# Mutating a minibinder against a VapC family toxin

Target sequence: MTRFLLDTNLLLGFTRKASWAIRARAEFNLGDPETMVFTSVICQGEILALAEKNGWGSNRRTHLEQILKEVPTLDISKRTILGAYARIDAWTHGKPVTSPQNAPPPKLAIPMQQNDLWIAATAHVSGAALLSTDTDFRHLDSVWFKFIHVSQEDHE

Starting binder, a 73-residue minibinder: DPAIERSLERAGYRILIISTIEDAEARELLGESAVNQVVRNHPSLTRDDVLAYLRRTFKDRPAIQALLAKLAQ

The two are predicted to dock like this:
């Protein structure tokens, strides 16, 4: 059974009812009760911070709350997620650490934002495919987790 | 309360699917999230209330009872 982890931009797209997010919801059956859909506590924190920084009105905050009621949040405090964070970070810096199937690290370091590392660790440990509009996860695809890039382009 | 009943039924459905996951770490992580989500949405319930509901719902499912025991620790 495919499990999906939604990044911050997916949550934002659903909150704003963006056309590309509506397409992604249909394409991946995210509204189907048989489809397991989660988000990270990191992504929840990021979108709440966006709401504060951008002064969201009550309608948008209410839409976000409805989405968050339907999408369970995965915590980062488990030891296995902490370990995955450390290994992915070292691996993306080219260090020879324990990795799935002994996959060699990139030859040149690929720096990642800390929040992206937490999201990646959560996807790895949960066995979820990461749905993200951000291409910064591509080098982790099929090594640490399945990465699915969601395009924000309109297909006129 | 119909909203609480829907949330508990949803958690039950999630636990049913989650219990089929072979990897114990993924199963426990996702199971904890499913249980905790009900409490977050309905603070009048405790974790123990949600676990008791799930134990009754799945009384004849040993694999699910084992998962629920892990989540209670």
């Amino acid at each position: 059974m495919t499990r999906f982890l939604l990044d911050t931009n997916l949550l934002l797209g659903f909150t704003r009812k963006a056309s590309w997010a509506i397409r992604a919801r249909a394409e991946f059956n995210l509204g189907d009760p048989e489809t397991m859909v989660f988000t990270s506590v990191i992504c929840q924190g990021e979108i709440l911070a966006l709401a504060e920084k951008n002064g969201w009105g009550s309608n948008r905050r209410t839409h976000l709350e409805q989405i968050l009621k339907e999408v369970p949040t995965l915590d980062i405090s488990k030891r296995t997620i902490l370990g995955a964070y450390a290994r992915i970070d070292a691996w993306t810096h080219g260090k020879p650490v324990t990795s799935p199937q002994n996959a060699p690290p990139p030859k040149l370091a690929i720096p990642m934002q800390q929040n992206d590392l937490w999201i990646a660790a959560t996807a790895h440990v949960s066995g979820a495919a990461l749905l993200s509009t951000d291409t910064d996860f591509r080098h982790l695809d099929s090594v640490w987790f399945k990465f699915i890039h969601v395009s924000q382009e309109d297909h006129e | 309360d119909p909203a609480i009943e829907r949330s508990l039924e949803r958690a039950g459905y999630r636990i049913l699917i989650i219990s089929t996951i072979e990897d114990a770490e993924a199963r426990e992580l996702l199971g904890e999230s499913a249980v905790n989500q009900v409490v977050r949405n309905h603070p009048s319930l405790t974790r123990d209330d949600v676990l008791a509901y799930l134990r009754r719902t799945f009384k004849d499912r040993p694999a699910i009872q084992a998962l629920l025991a892990k989540l209670a620790q």

The target was a type II toxin-antitoxin system VapC family toxin from a Gemmatimonadota bacterium. The site ran from its Pro33 and Glu34, across a strand surface formed by Arg3, Met36 and Phe38, to the stretch from Leu68 to Ile81 and the helical Val125 and Ser126. The binder faced it with helix 1, helix 2 and the connecting loop. All structures were modelled, and every gain, loss or tie in binding was decided by computation rather than measurement.

## Round 1: S33K

With S33K, predicted affinity fell sharply. Ser33, in binder helix 2, had hydrogen-bonded to the backbone of target Thr73. The variant could not be placed reliably, so its contacts were unknown, but a long, charged lysine may have been hard to accommodate there. The starting sequence remained the working design.

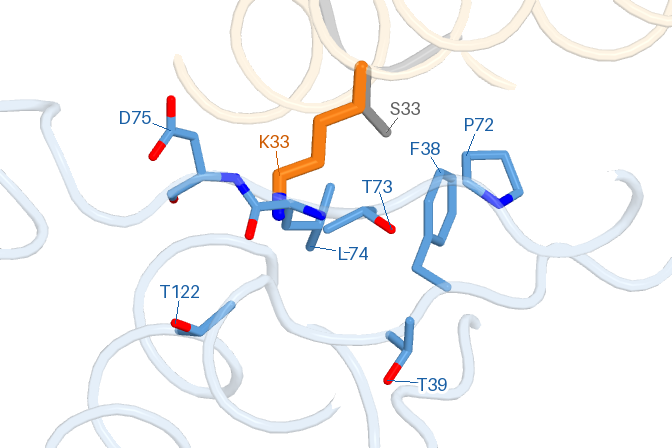
S33K laid onto the earlier pose near target Phe38, Thr73 and Leu74, with the old side chain gray, the new one orange and target residues blue. Only one of the repeated predictions is pictured each time, with dashes for its possible hydrogen bonds; the description keeps to bonds found in a majority of the models.

## Round 2: R10Q and L29I

R10Q with L29I came out behind in the prediction and was dropped. Binder position 10, in helix 1, made no lasting contact either way. In helix 2, Leu29 had packed against target Leu74, Lys78, Ile81 and Ser126, whereas isoleucine reached only Ile81 and Val125. Branching nearer the backbone may have fitted this patch less well, although the mutations were not separated.

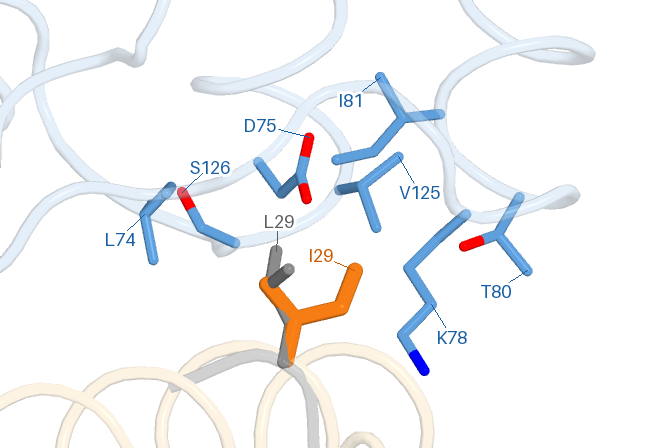
L29I near target Leu74, Lys78, Ile81 and Val125.

## Round 3: R14L

R14L was predicted to be neutral and was not kept. Arg14, in binder helix 1, had rested on target Met36 and Pro72 and hydrogen-bonded to the Glu70 backbone. Leucine only grazed Met36 and Pro72, suggesting that the arginine's contacts were dispensable.

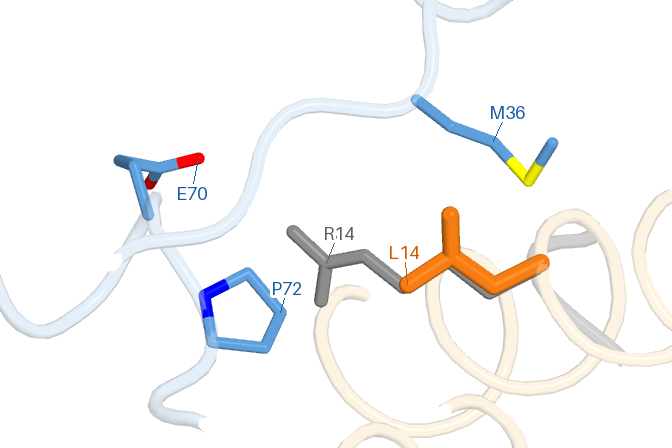
R14L near target Met36, Glu70 and Pro72.

## Round 4: I17L

Predicted affinity rose with I17L, which entered the working design. Both side chains packed from binder helix 1 against target Met1 and Met36, while binder Arg40 gained a hydrogen bond to the backbone of target Leu68. Leucine generally suits helices better than isoleucine, but the local contacts did not explain the gain.

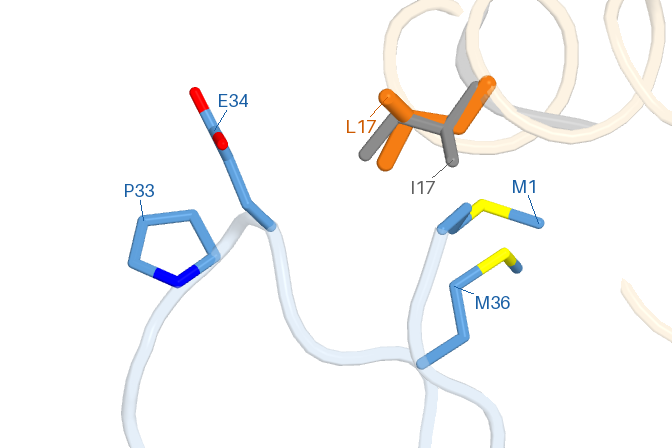
I17L near target Met1 and Met36.

## Round 5: L17F and L29F

Together, L17F and L29F were predicted to be strongly deleterious and were discarded. Binder Phe17 added target Glu34 to leucine's contacts, and Phe29 added target Thr122. Meanwhile, binder Arg40 lost its salt bridge with target Glu65 and its hydrogen bond to Leu68. One or both rings may have shifted helix 2 out of position.

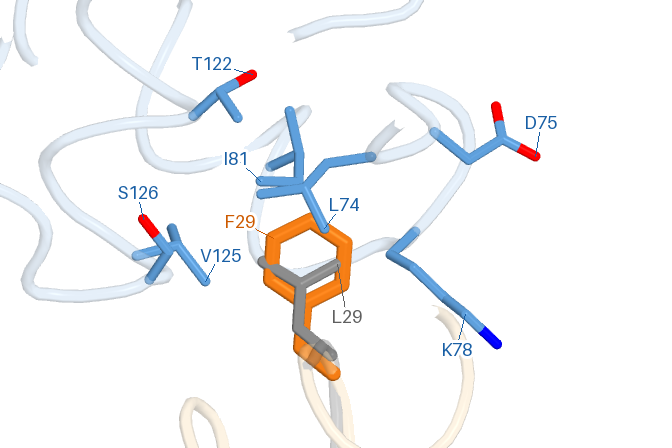
L29F near target Leu74, Ile81, Thr122 and Val125.

## Round 6: Y13H and S33A

Y13H with S33A came out ahead in the prediction, and both joined Leu17 in the working design. In binder helix 1, Tyr13 had packed on target Pro33; histidine also packed on Glu34 and hydrogen-bonded to it. Binder position 33 moved its contact from target Leu74 to Phe38, where a small nonpolar methyl group plausibly suited the aromatic ring. This round alone could not apportion the credit.

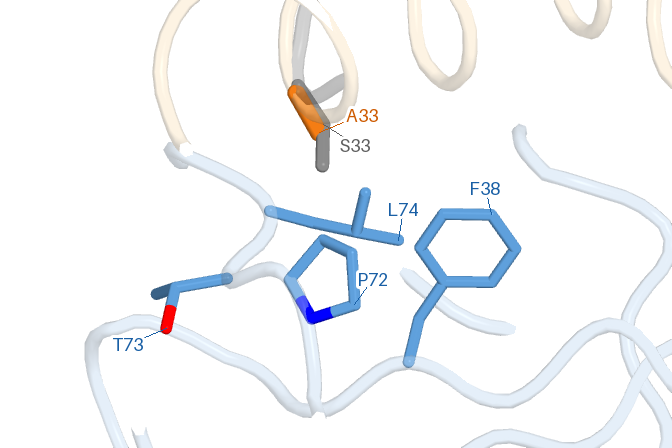
S33A near target Phe38 and Leu74.

## Round 7: I21L and D23L

Predicted binding was greatly reduced by I21L with D23L, both in the binder's loop, and neither was retained. Leu21 kept isoleucine's contact with target Arg3 but lost Met36, and Leu23 lacked even aspartate's faint contact with target Val125. Binder His13, Leu29 and Leu30 also lost contacts, so an altered loop may have disturbed both flanking helices.

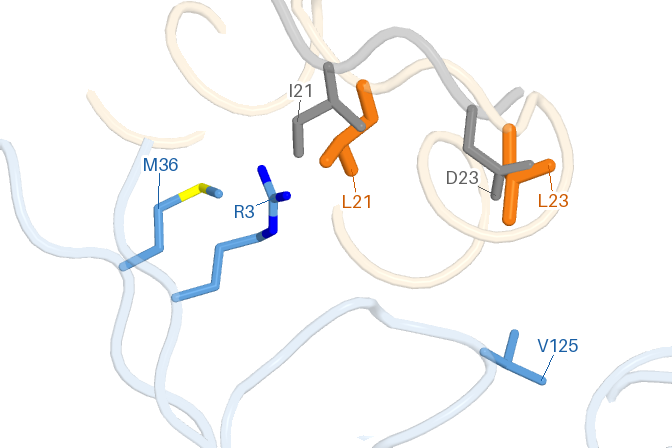
I21L and D23L near target Arg3, Met36 and Val125.

## Round 8: R14N and E32F

R14N and E32F lowered predicted affinity and were set aside. Binder Asn14 gave up arginine's contacts with target Glu70 and Pro72, only brushing Met36. In binder helix 2, Phe32 stayed as marginal to target Lys78 as glutamate had been. Since R14L had been tolerated, asparagine's poor helix propensity or the lost negative charge near Lys78 seemed likelier causes than the missing arginine contacts.

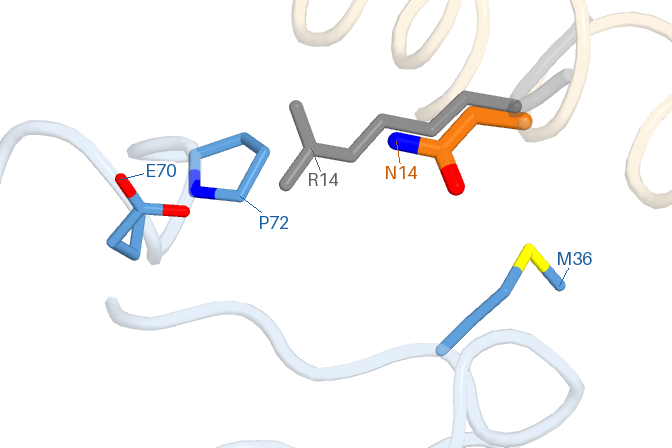
R14N near target Met36, Glu70 and Pro72.

## Round 9: L30W and Q37H

Predicted binding was essentially unchanged by L30W with Q37H, so the working design stood. In binder helix 2, Leu30 had packed on target Arg3, Phe38 and Leu74. Tryptophan left Leu74, added Met36, Ser126 and Ala128, and hydrogen-bonded to the Ser126 backbone. Binder His37 kept glutamine's hydrogen bond to the backbone of target Lys69 but lost the one to Leu68. The broader contact brought no net benefit.

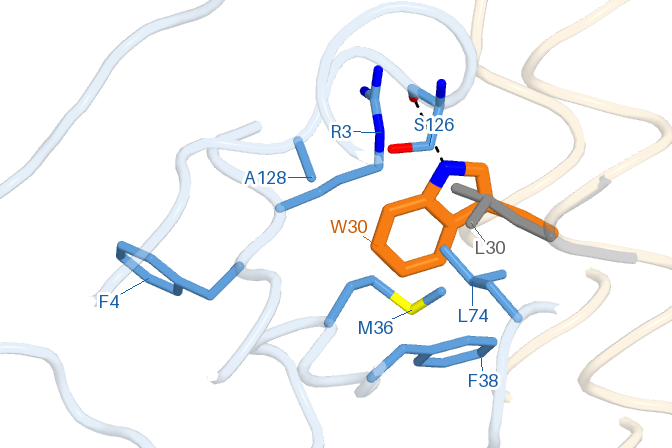
L30W near target Arg3, Met36, Phe38, Ser126 and Ala128.

## Round 10: L30V

L30V finished level in the prediction and was not adopted. Binder Val30 lost leucine's contact with target Arg3 but still packed on Phe38 and Leu74. A smaller hydrophobic side chain was apparently enough for this surface.

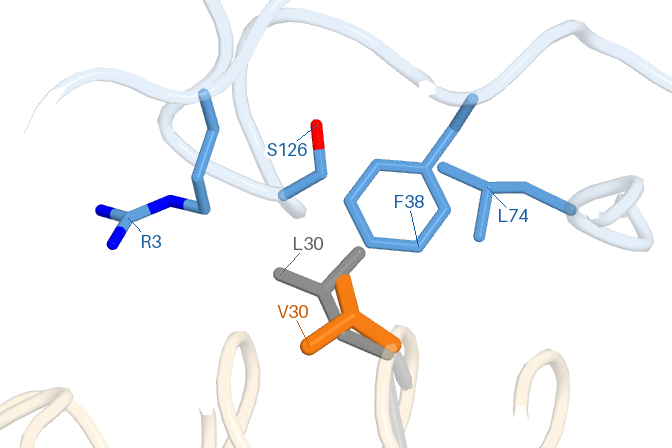
L30V near target Arg3, Phe38 and Leu74.

## Round 11: H13Y and L29G

The combination of H13Y and L29G came out far behind in the prediction and was abandoned. Binder Tyr13 still packed on target Pro33 and Glu34, without histidine's hydrogen bond. Gly29 kept only traces of leucine's contact with target Leu74 and Lys78, and none with Ile81, Val125 or Ser126. Glycine probably left this patch uncovered and may also have loosened helix 2.

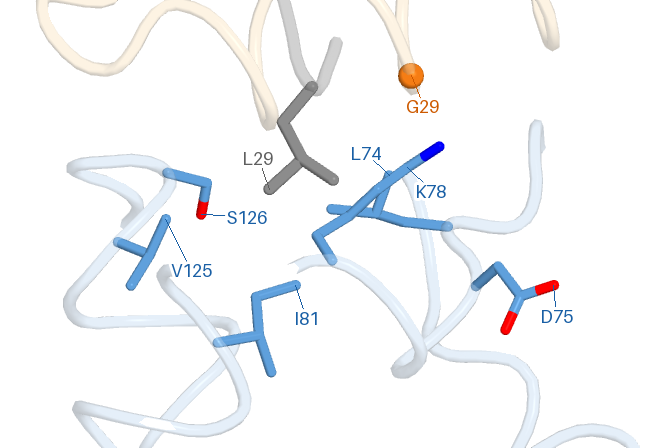
L29G near target Leu74, Lys78, Ile81 and Val125.

## Round 12: L30R

Predicted affinity fell steeply with L30R, and leucine stayed. Binder Arg30 packed on target Arg3, Phe38 and Ser126 and hydrogen-bonded to the Ser126 backbone, but it lost Leu74 and brought a positive charge close to Arg3. Repulsion, together with the cost of burying a charge, probably outweighed the new bond.

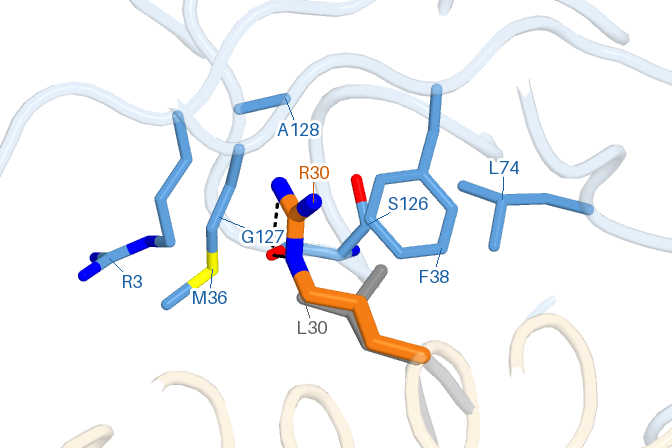
L30R near target Arg3, Phe38 and Ser126.

## Round 13: R14F and A26N

R14F with A26N was predicted to be highly deleterious and was not carried forward. Binder Phe14 packed on target Phe38 and Pro72 but lost the hydrogen bond to Glu70. In binder helix 2, Asn26 kept alanine's contact with target Ser126 and added hydrogen bonds to Arg3 and the Val125 backbone. These contacts did not explain the loss, though either larger shape might have fitted awkwardly.

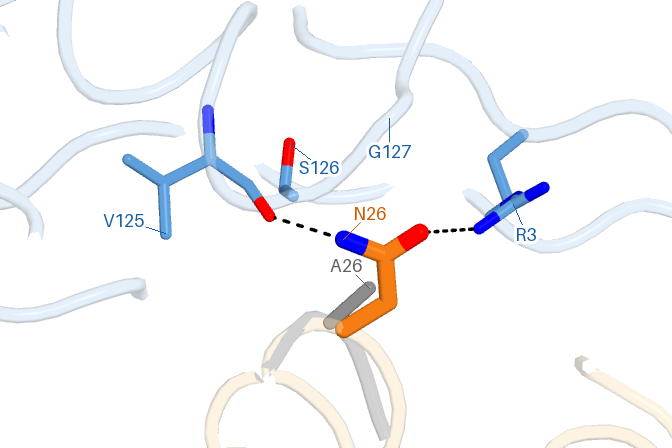
A26N near target Arg3, Val125 and Ser126.

## Round 14: A33Q and R40F

A large fall in predicted affinity followed A33Q with R40F, leaving the working design as it was. Binder Gln33 touched target Leu74 instead of Phe38. Further along helix 2, Phe40 made no stable contact where arginine had packed on target Leu68. Crowding at position 33 would agree with the lysine result, but losing Arg40 could also have contributed.

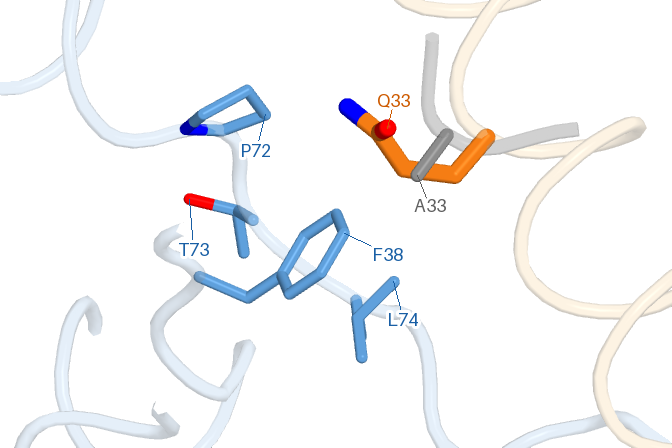
A33Q near target Phe38 and Leu74.

## Round 15: H13Y

On its own, H13Y left predicted binding about the same, and histidine was retained. Binder Tyr13 packed on target Pro33 and Glu34 without the hydrogen bond, which therefore seemed to matter little. This pointed to S33A as the main source of the gain in round 6, and to L29G as the cause of the loss in round 11.

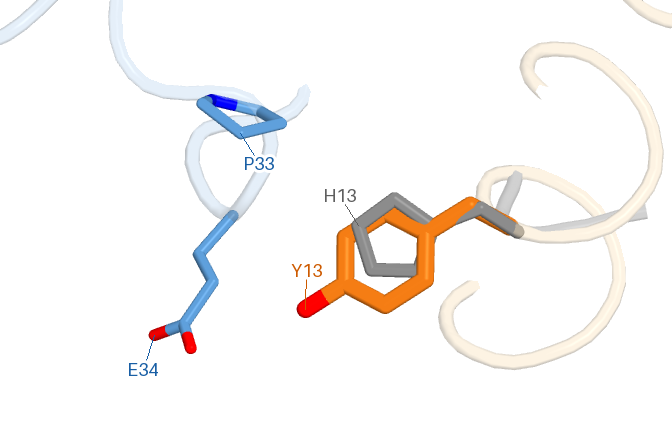
H13Y near target Pro33 and Glu34.

## Round 16: H13Q and A33L

H13Q with A33L reduced predicted binding, and the pair was dropped. Binder Gln13 lost histidine's hold on target Pro33 and Glu34. Binder Leu33 extended beyond target Phe38 to Pro72, Thr73 and Leu74, while binder Leu17 and Ile21 both lost target Met36. The missing ring, the added bulk or both could have been responsible.

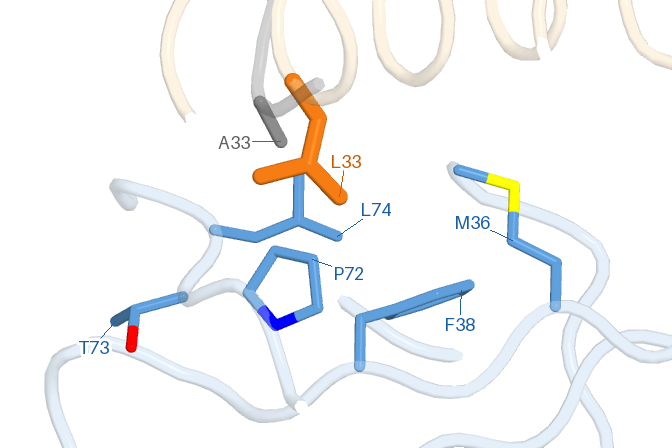
A33L near target Phe38, Pro72, Thr73 and Leu74.

## Round 17: A26V and L30E

The variant carrying A26V and L30E came out behind in the prediction and was not kept. Binder Val26 packed on target Ser126, as alanine had. Binder Glu30 formed a salt bridge with target Arg3 and stayed on Phe38, but lost Leu74. Even a complementary charge may have been a poor trade for hydrophobic packing, although valine's share was unknown.

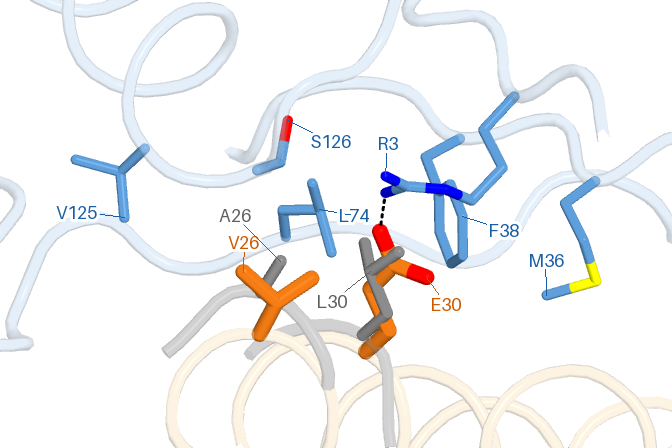
L30E and A26V near target Arg3, Phe38, Leu74 and Ser126.

## Round 18: R10T

R10T was neutral in the prediction, and the working design kept its arginine. Binder Arg10 had by now come to rest on target Pro33, whereas threonine made no persistent contact. This tolerance suggested that L29I had caused the loss in round 2.

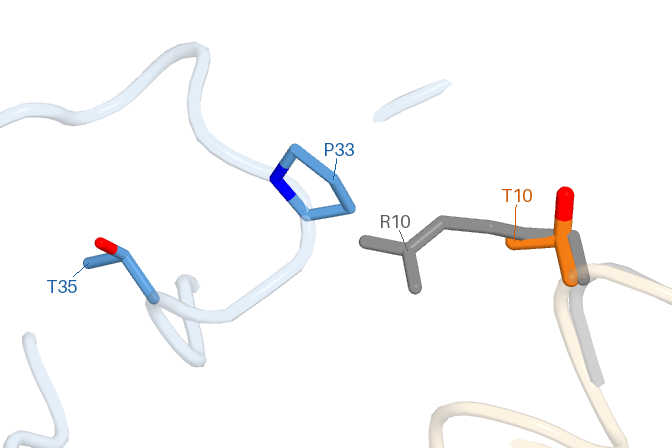
R10T near target Pro33 and Thr35.

## Round 19: E25I

Predicted affinity fell markedly with E25I, which was discarded. Glu25, early in binder helix 2, had packed on target Thr80. The variant gave no trustworthy binding pose, leaving the cause unresolved; glutamate may have stabilized the start of the helix or suited an exposed edge.

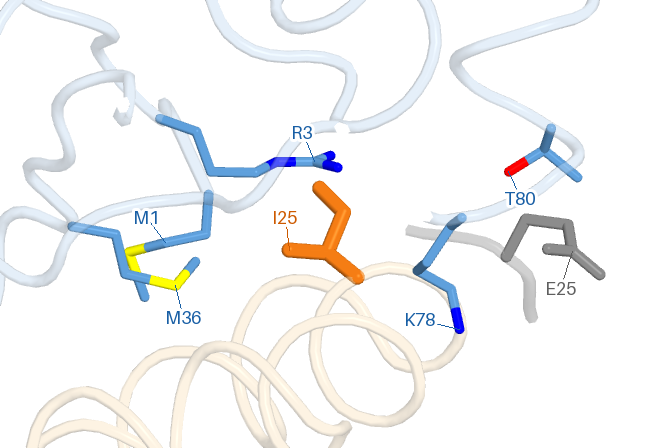
E25I laid onto the earlier pose near target Lys78 and Thr80.

## The final design

The best design was the one from round 6, carrying Y13H, I17L and S33A. It came out far ahead of the start in the prediction, with a confidently modelled interface.

Final sequence: DPAIERSLERAGHRILLISTIEDAEARELLGEAAVNQVVRNHPSLTRDDVLAYLRRTFKDRPAIQALLAKLAQ

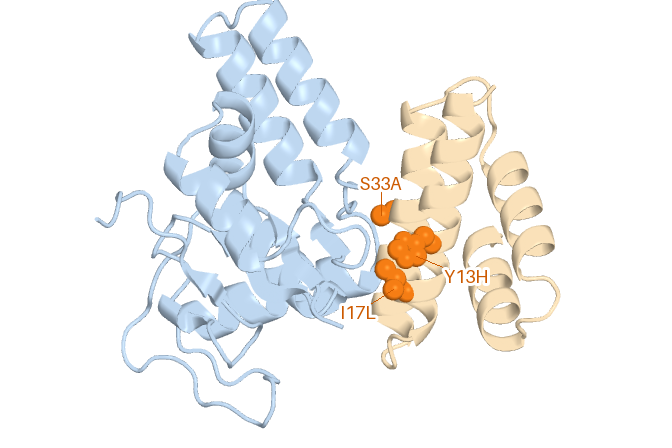
The final complex, with the target pale blue, the binder pale orange and the side chains that differ from the start as orange spheres.

## What the predictions favored

The predictions favored a closely fitted, mostly nonpolar face on binder helix 2. Leu29 covered target Leu74, Lys78, Ile81, Val125 and Ser126, and every variant replacing it fell behind. Position 33 did best as alanine against target Phe38. Position 30 suited a hydrophobic residue near target Phe38, accepting leucine, valine or, alongside Q37H, tryptophan. Glu25 was worth preserving, as were Ile21, Asp23, Ala26 and Arg40 on the weaker evidence of paired mutations.

In binder helix 1, the preference was for leucine at position 17 against target Met36, and apparently for a histidine or tyrosine ring at 13 against target Pro33 and Glu34. Positions 10 and 14 each tolerated a replacement. Binder Gln37 and Asn41 hydrogen-bonded to the target backbone around Lys69, though neither was tested alone.

The changes to avoid were larger side chains at binder position 33, replacement of Leu29 or Glu25, and charge at position 30, especially a positive one beside target Arg3. Extra contacts and hydrogen bonds did not by themselves raise predicted affinity.